# Nanobody variants against Stage V sporulation protein S

Target (Stage V sporulation protein S, or possibly one domain of it): MESNKDTQSQSPQVPKKVDRTVTGPLGEDSPQLLQVASGSTPSSVAGAIAGMIREKGYCELQAIGAGAVNQSVKAIAIARGYMAPSGIDLVCIPAFVDVKISGEDRTAIKFVIEPRHQRTH

Starting nanobody (VHH): QVQLVETGGGLVQPGGSLRLSCAASGFTFSYYAMGWARQVPGKGLEWVSYITSRGRTNYQDSVKGRFTISRDNAKSTVYLQMNSLKPEDTAVYYCATAIYDIDLGKYVYSWGQGTQVTVSS

Computed backbone of the complex, before any changes:
């Protein structure tokens, strides 16, 4: 019963970055947003899109510059393939947005991705 | 490339005040909840306060009425105003947010380096 007196590790005890699901107060308000770069791998982004669609029913991508836009479009196309066996047909709506990153105002394209809505009577 | 840099810690007498600042970069700050956690020497990390992207706040019971979290989206900065400080508030204070890591396929916490707050007579 006395071995439990030890303090935790001598290093600060911060949450591990590899946790699959963020727990605690910050995770409840996390946006469904992926920041895509020109160096992003389209298949990795597509996997993240599919995961976010499965979890919350929508996903947004933010792309600054032509290269990031290119990788975003490729990723969306790949994600449509990932979701087709599940009967989910993804669509996207691009829009310009102004964002501040590292103190700089930047113009980005945001892609809103969601399942195609069907109208029924 | 997410960076969080805390400032404003120091030595203060009981009943005194400090204001912590956390400068954020590498992400679209206004979209994300921000939080403060603290680690008392030899103990685990505990959440102190958070503020959502829309400005809703939450506080640990022991600091309610004494601490105020706020954010300035134009400056990409979150603050913790600490009033009526007590010796038990002595800790390293960390700024945090939860960002989706495309390569890991999950949200992970991003932490600052921490700032020491010492309350003693």
């Amino acid at each position: 019963m006395e071995s439990n007196k030890d303090t935790q590790s001598q290093s600060p005890q911060v949450p591990k970055k590899v946790d699959r699901t963020v727990t605690g107060p910050l995770g409840e308000d996390s946006p469904q947003l992926l920041q895509v770069a020109s160096g992003s791998t389209p298949s990795s982004v597509a996997g993240a899109i599919a995961g976010m669609i499965r979890e919350k029913g929508y996903c947004e991508l933010q792309a600054i510059g032509a290269g990031a836009v290119n990788q975003s479009v490729k990723a969306i196309a790949i994600a449509r393939g990932y979701m087709a066996p599940s009967g989910i047909d993804l669509v996207c709506i691009p829009a310009f947005v102004d964002v501040k990153i590292s103190g700089e105002d930047r113009t980005a394209i945001k892609f809103v991705i969601e399942p195609r809505h069907q109208r029924t009577h | 490339q997410v960076q969080l840099v805390e400032t404003g810690g120091g030595l203060v007498q009981p009943g005194g005040s400090l204001r912590l600042s956390c400068a954020a970069s590498g992400f679209t700050f206004s979209y994300y909840a921000m939080g403060w956690a603290r680690q008392v020497p030899g103990k685990g990390l505990e959440w102190v306060s958070y503020i959502t992207s829309r400005g809703r706040t939450n506080y640990q019971d022991s600091v309610k009425g004494r601490f105020t979290i706020s954010r300035d989206n134009a400056k990409s900065t979150v603050y913790l105003q600490m009033n009526s400080l007590k010796p038990e508030d002595t800790a390293v204070y960390y700024c945090a947010t939860a960002i989706y890591d495309i390569d890991l396929g999950k949200y992970v916490y991003s932490w600052g380096q921490g700032t020491q707050v010492t309350v003693s007579s």

The site combined loops, strands and helices. The binder's CDR1 lay along target Pro31, Leu33, Val99 and Ser102, while CDR2 met target Pro25 and Asp29. CDR3 reached target Leu26, Ser30, Leu34 and a helical patch of Ser44, Val45, Ala48 and Met52.

All structures and outcomes here were computed, and none was measured. Numbering runs sequentially along each chain rather than by an antibody scheme. Replacements were always in the binder, and "the parent" means the best design at that point.

## Variant 1

With tyrosine in place of Ser53 (CDR2) and proline in place of Lys106 (CDR3), predicted binding got far worse. No reliable pose emerged. Ser53 had hydrogen-bonded to target Asp29, while Lys106 had only grazed target Arg20. A bulky ring or a stiffened loop could each have been responsible.

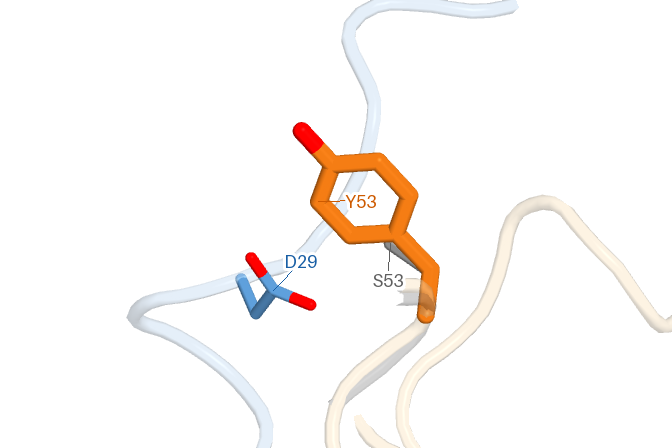
Tyrosine in place of Ser53, laid onto the parent's pose near target Asp29, with the old side chain gray, the new one orange and target residues blue. Here and below, any dashes link polar atoms that lie close in one sampled model; only those that persist from model to model count as bonds in the text.

## Variant 2

With glutamine in place of Phe27 (CDR1) and serine in place of Tyr107 (CDR3), the modelled hold on the target loosened sharply. The binder could not be placed with confidence. Phe27 had been peripheral, but Tyr107 had rested on target Ser30 and hydrogen-bonded to the Pro31 backbone, a reach serine probably lacked.

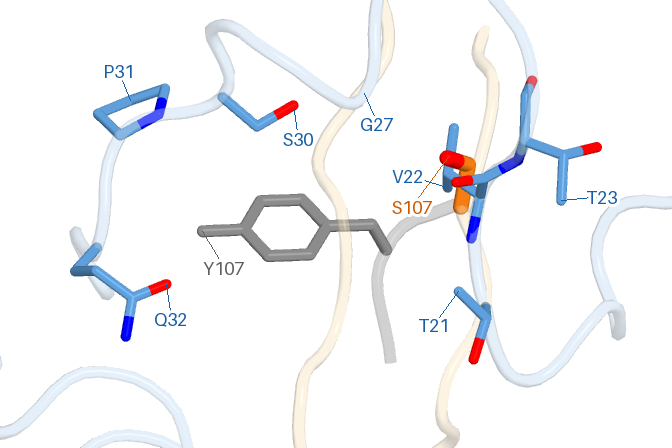
Serine in place of Tyr107, laid onto the parent's pose near target Ser30, Pro31 and Gln32.

## Variant 3

The binder bearing asparagine in place of Tyr32 (CDR1) badly underperformed the parent in the prediction. Its pose was uncertain. Tyr32 had lain against target Pro31, and aromatic rings pair well with proline, so this lone replacement suggested that the ring mattered.

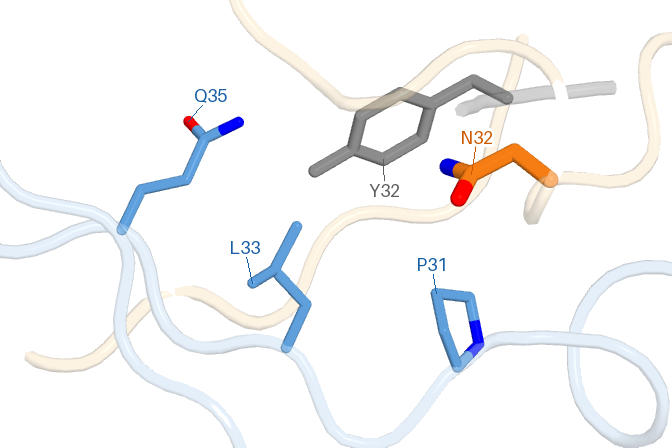
Asparagine in place of Tyr32, with target Pro31, Leu33 and Gln35.

## Variant 4

For threonine in place of Phe27, isoleucine in place of Thr97 (CDR3) and tryptophan in place of Tyr107, predicted affinity was severely compromised. No dependable complex formed. Phe27 and Thr97 had made little or no contact, though either might have supported the loops. Tryptophan may have fitted poorly beside target Ser30 and Pro31.

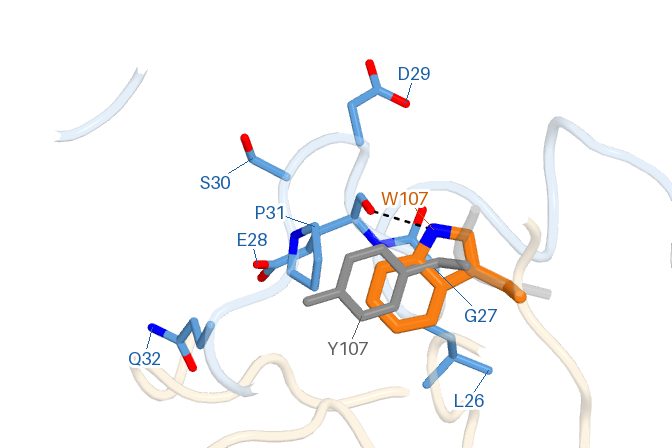
Tryptophan in place of Tyr107, with the target loop from Leu26 to Gln32.

## Variant 5

Glutamine in place of Lys106, set against the parent, gave the predicted advantage to the variant. The pose shifted, but both side chains only brushed target Arg20, so the contacts did not explain the gain. Removing a positive charge near arginine may have helped. This variant became the parent.

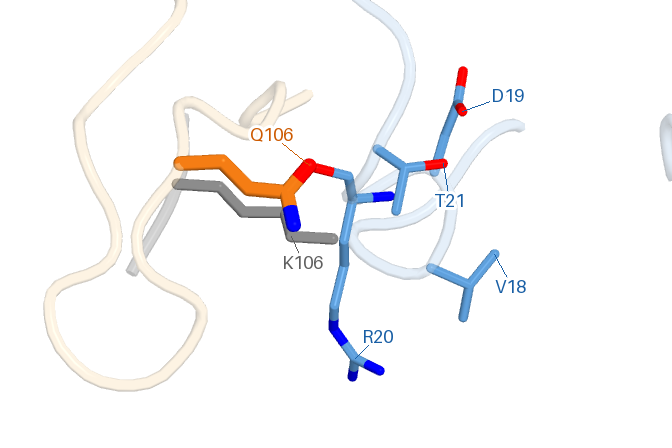
Glutamine in place of Lys106, with target Asp19, Arg20 and Thr21.

## Variant 6

As for tyrosine in place of Ile102 (CDR3) and arginine in place of Tyr107, the binder was predicted to end up binding better. Tyr102 kept isoleucine's contacts with target Leu34, Ser44 and Val45, added Ala48 and hydrogen-bonded to the Gln35 backbone. Arg107 retained the bond to the target's Pro31 backbone, touched Val22, hydrogen-bonded to Ser30 and Gln32, and formed a salt bridge with Glu55.

A ring with a polar tip seemed to suit the largely nonpolar patch, and a long, positive donor the polar one. Neither could be credited alone, and both were carried forward.

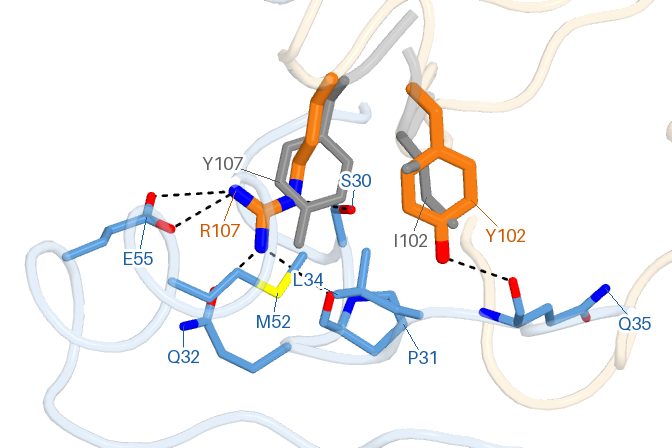
Arginine in place of Tyr107 and tyrosine in place of Ile102, with target Ser30, Pro31, Gln32, Leu34, Gln35 and Glu55.

## Variant 7

When it came to alanine in place of Gly26 (CDR1), arginine in place of Tyr102 and tryptophan in place of Tyr109 (CDR3), computed binding got much worse. The pose was unresolved. Gly26 had bonded through its backbone to target Gln35 and Ser102. Tyr109 had contacted target Val22 and Leu26 and bonded to the Gly24 backbone. Crowding at either position, or a charge against the helical patch, was a plausible cause.

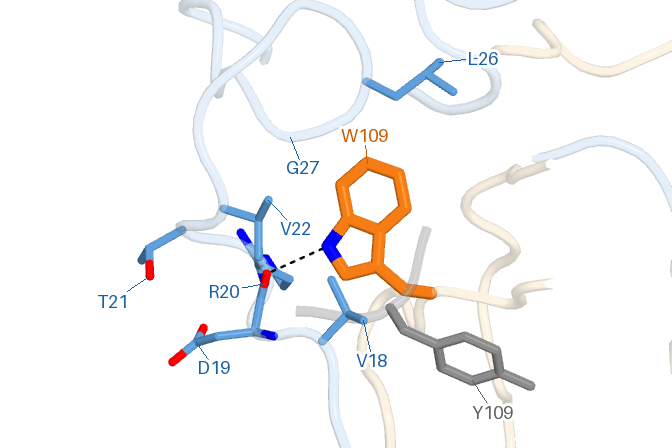
Tryptophan in place of Tyr109, with target Arg20, Val22 and Leu26.

## Variant 8

With arginine in place of Tyr31 (CDR1) and serine in place of Val108 (CDR3), the predicted hold loosened greatly. Arg31 left target Leu33 for a salt bridge with Glu60, but lay near the like charge of target Lys110. Ser108 lost valine's contact with target Arg20. The pose shifted, and CDR1 traded its links to target Ser102 and Gln35 for others at Lys100, Leu33 and Val97, apparently a poor exchange.

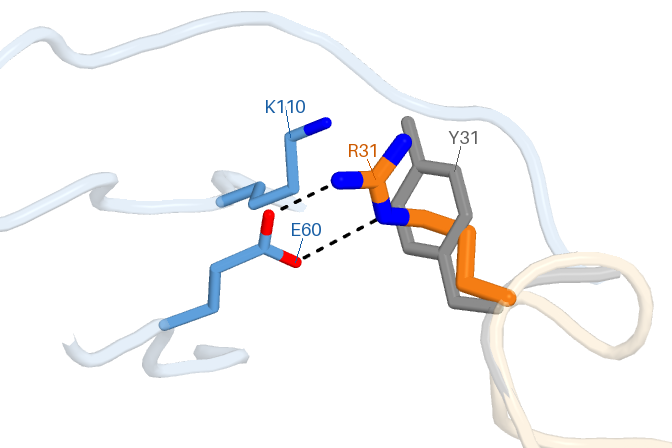
Arginine in place of Tyr31 near target Glu60 and Lys110, with the parent laid onto the new pose.

## Variant 9

The binder bearing histidine in place of Phe27 and proline in place of Tyr32 fell far short of the parent in the model. No trustworthy pose was found. Phe27 had only skimmed the target around Ile101, whereas losing the ring against target Pro31 echoed variant 3. Proline may also have distorted CDR1.

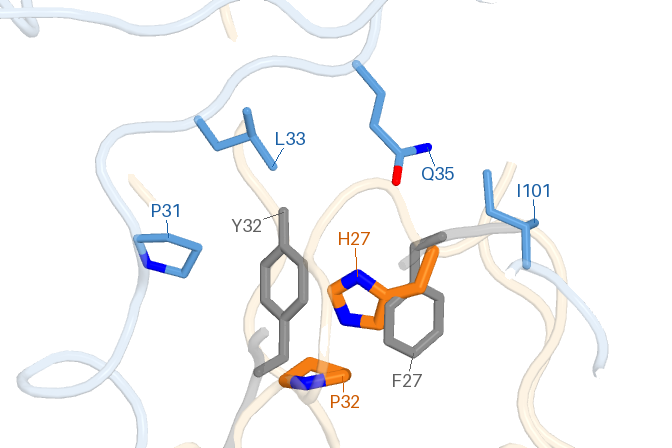
Histidine in place of Phe27 and proline in place of Tyr32, laid onto the parent's pose near target Pro31, Leu33, Gln35 and Ile101.

## Variant 10

For histidine in place of both Tyr100 (CDR3) and Tyr102, expected affinity was heavily compromised. The placement was unreliable. Together the tyrosines had covered target Leu34, Ser44, Val45, Ala48 and Met52, and smaller, more polar rings probably served this surface less well.

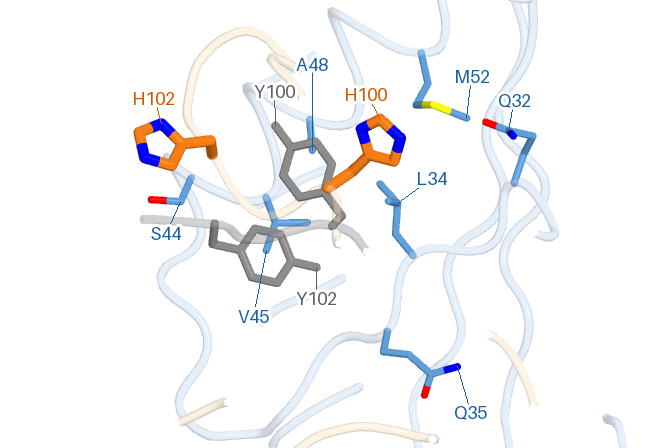
Histidine in place of Tyr100 and Tyr102, with target Leu34, Val45, Ala48 and Met52.

## Variant 11

Leucine in place of Tyr109 left a large predicted advantage with the parent. The model settled on no clear pose. Tyrosine had touched target Val22 and Leu26 and bonded to the Gly24 backbone. Leucine lacked both ring and hydroxyl, and in this parent nothing appeared to compensate.

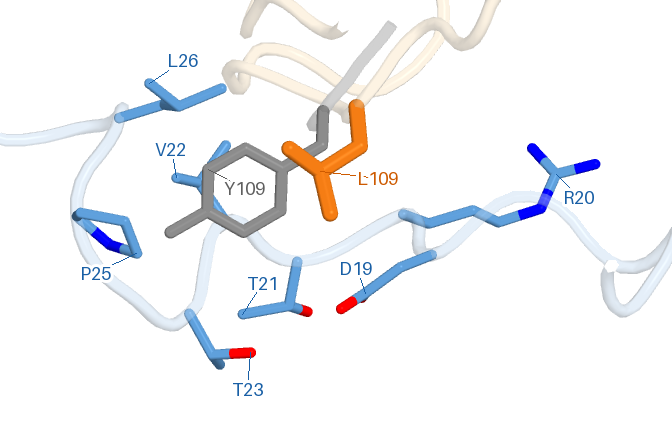
Leucine in place of Tyr109, with target Arg20, Val22, Thr23 and Leu26.

## Variant 12

As for arginine in place of Ser53 and phenylalanine in place of Arg107, the binder was predicted to bind far worse. Its position was uncertain. Ser53 had no stable contact in this parent, but phenylalanine could supply neither Arg107's hydrogen bonds nor its salt bridge with target Glu55, making that the likelier loss.

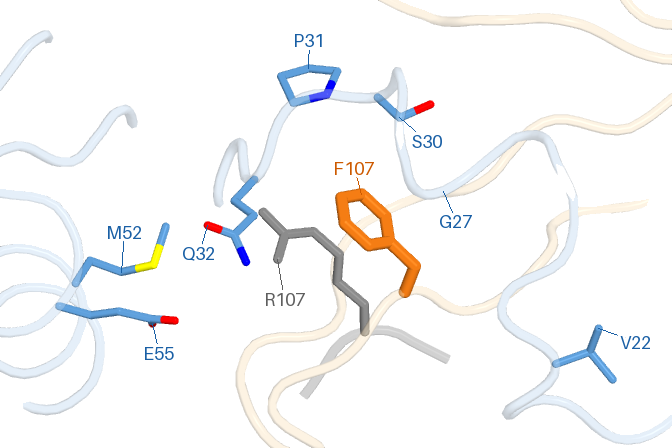
Phenylalanine in place of Arg107, with target Ser30, Pro31, Gln32 and Glu55.

## Variant 13

When it came to asparagine in place of Tyr31, serine in place of Tyr32 and glycine in place of Tyr109, modelled binding got much worse. No credible complex resulted. The rings had covered target Leu33, Pro31, Val22 and Leu26, and the small replacements presumably left those surfaces bare.

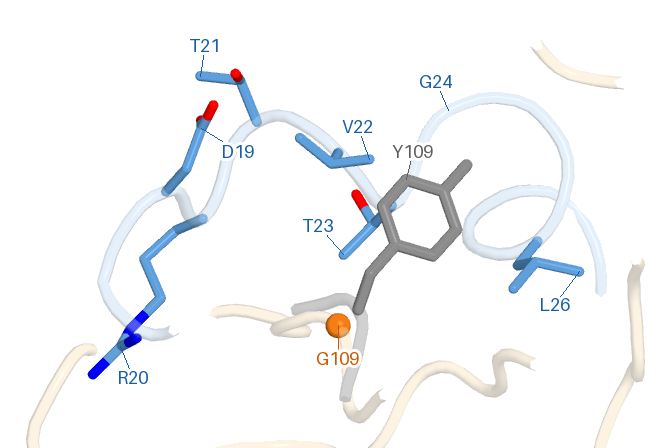
Glycine in place of Tyr109, with target Val22, Gly24 and Leu26.

## Variant 14

With valine in place of Met34 (CDR1), serine in place of Val108 and leucine in place of Tyr109, the predicted hold tightened. Val34, like methionine, only grazed target Leu26. Ser108 stayed against target Arg20 and added a hydrogen bond to it. Leu109 lost the links to target Val22 and Gly24 but lay against Thr23 and Leu26, and its backbone bonded to Arg20, including that residue's backbone. Binder Ala98 and Gln106 gained target Thr23 and Thr21, respectively, while Ala98 and Arg107 lost target Val22.

Leu109 alone had fared badly in variant 11, as had Ser108 alongside Arg31 in variant 8. The gain therefore seemed to depend on the combination, perhaps through a new fit of CDR3 against this target loop. All three replacements were carried forward.

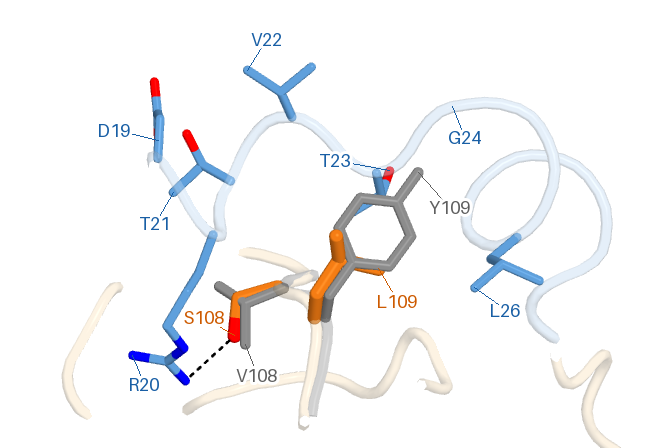
Leucine in place of Tyr109 and serine in place of Val108, with target Arg20, Thr23 and Leu26.

## Variant 15

The binder bearing isoleucine in place of Thr28 (CDR1), serine in place of Thr97 and threonine in place of Ala98 (CDR3) was predicted to underperform the parent by a wide margin. Ile28 touched target Gln62 and Val99 but lost threonine's hydrogen bonds to Gln62 and Gln35. Ser97 remained marginal. Thr98 kept target Leu26 but lost Thr23 and the backbone bond to Ser30. As the pose shifted, hydrogen bonds from Arg107 and Ser108 also broke, suggesting a disturbance across CDR3.

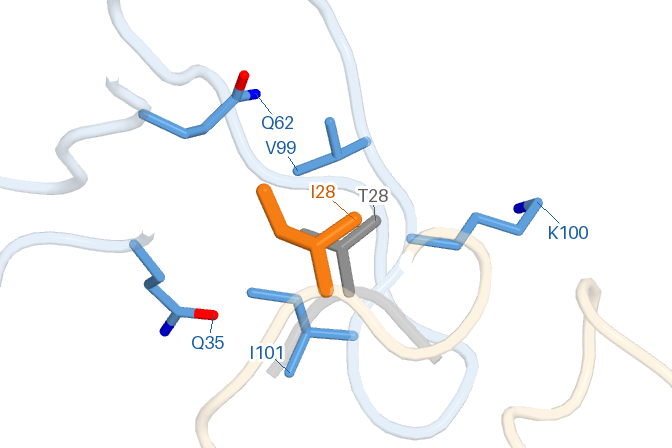
Isoleucine in place of Thr28, with target Gln35, Gln62 and Val99.

## Variant 16

For arginine in place of Tyr31, serine in place of Tyr32 and isoleucine in place of Tyr102, predicted affinity was strongly compromised. Arg31 left target Leu33, and both it and Ser32 merely brushed the loop around target Pro31. Ile102 kept its original contacts but gave up target Ala48 and the Gln35 bond. The pose shifted, Leu109 gained target Val22, and CDR1 lost its links to target Ser102 and Gln35. Since earlier parents had tolerated Ile102, the CDR1 replacements were the stronger suspects.

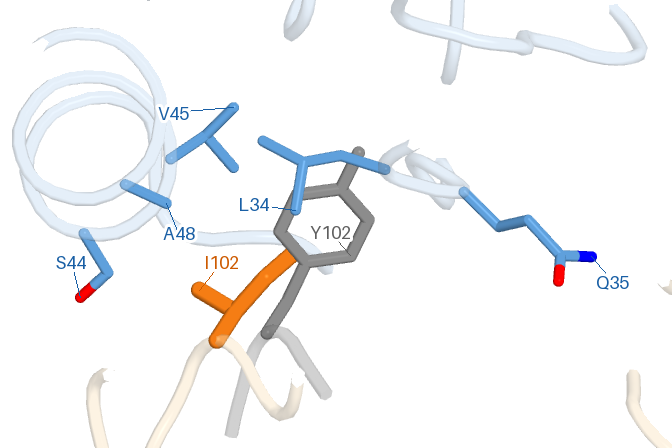
Isoleucine in place of Tyr102 near target Leu34, Gln35, Val45 and Ala48, with the parent laid onto the new pose.

## The best design

Variant 14 was the best overall, with a confidently modelled interface and far better predicted binding than the start. It carried Val34, Tyr102, Gln106, Arg107, Ser108 and Leu109.

Final sequence: QVQLVETGGGLVQPGGSLRLSCAASGFTFSYYAVGWARQVPGKGLEWVSYITSRGRTNYQDSVKGRFTISRDNAKSTVYLQMNSLKPEDTAVYYCATAIYDYDLGQRSLSWGQGTQVTVSS

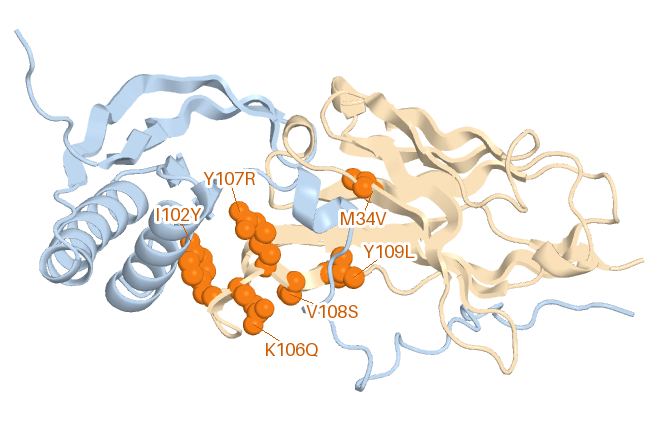
The final complex, with the target pale blue, the binder pale orange and side chains that differ from the start as orange spheres.

## What the target wanted

In CDR3, the predictions favored tyrosines at 100 and 102 over the target's Leu34 and helical patch, and arginine at 107 for target Ser30, Pro31, Gln32 and Glu55. Near target Arg20, they preferred neutral glutamine to lysine at 106, with Asp101 providing a salt bridge. Position 109 called for a sizeable hydrophobic side chain against target Leu26: tyrosine, or leucine when accompanied by Ser108 and Val34.

In CDR1, they favored tyrosines at 31 and 32 against target Leu33 and Pro31, with Gly26 and Thr28 making hydrogen bonds. Ser53 in CDR2 supplied a small polar partner for target Asp29.

The predictions argued most directly against removing the ring at 32 or introducing Leu109 alone. They also disfavored replacing Tyr31 or Phe27, enlarging residues 26, 53 or 98, and putting histidine or arginine against the helical patch, although those replacements were only ever tried in combination.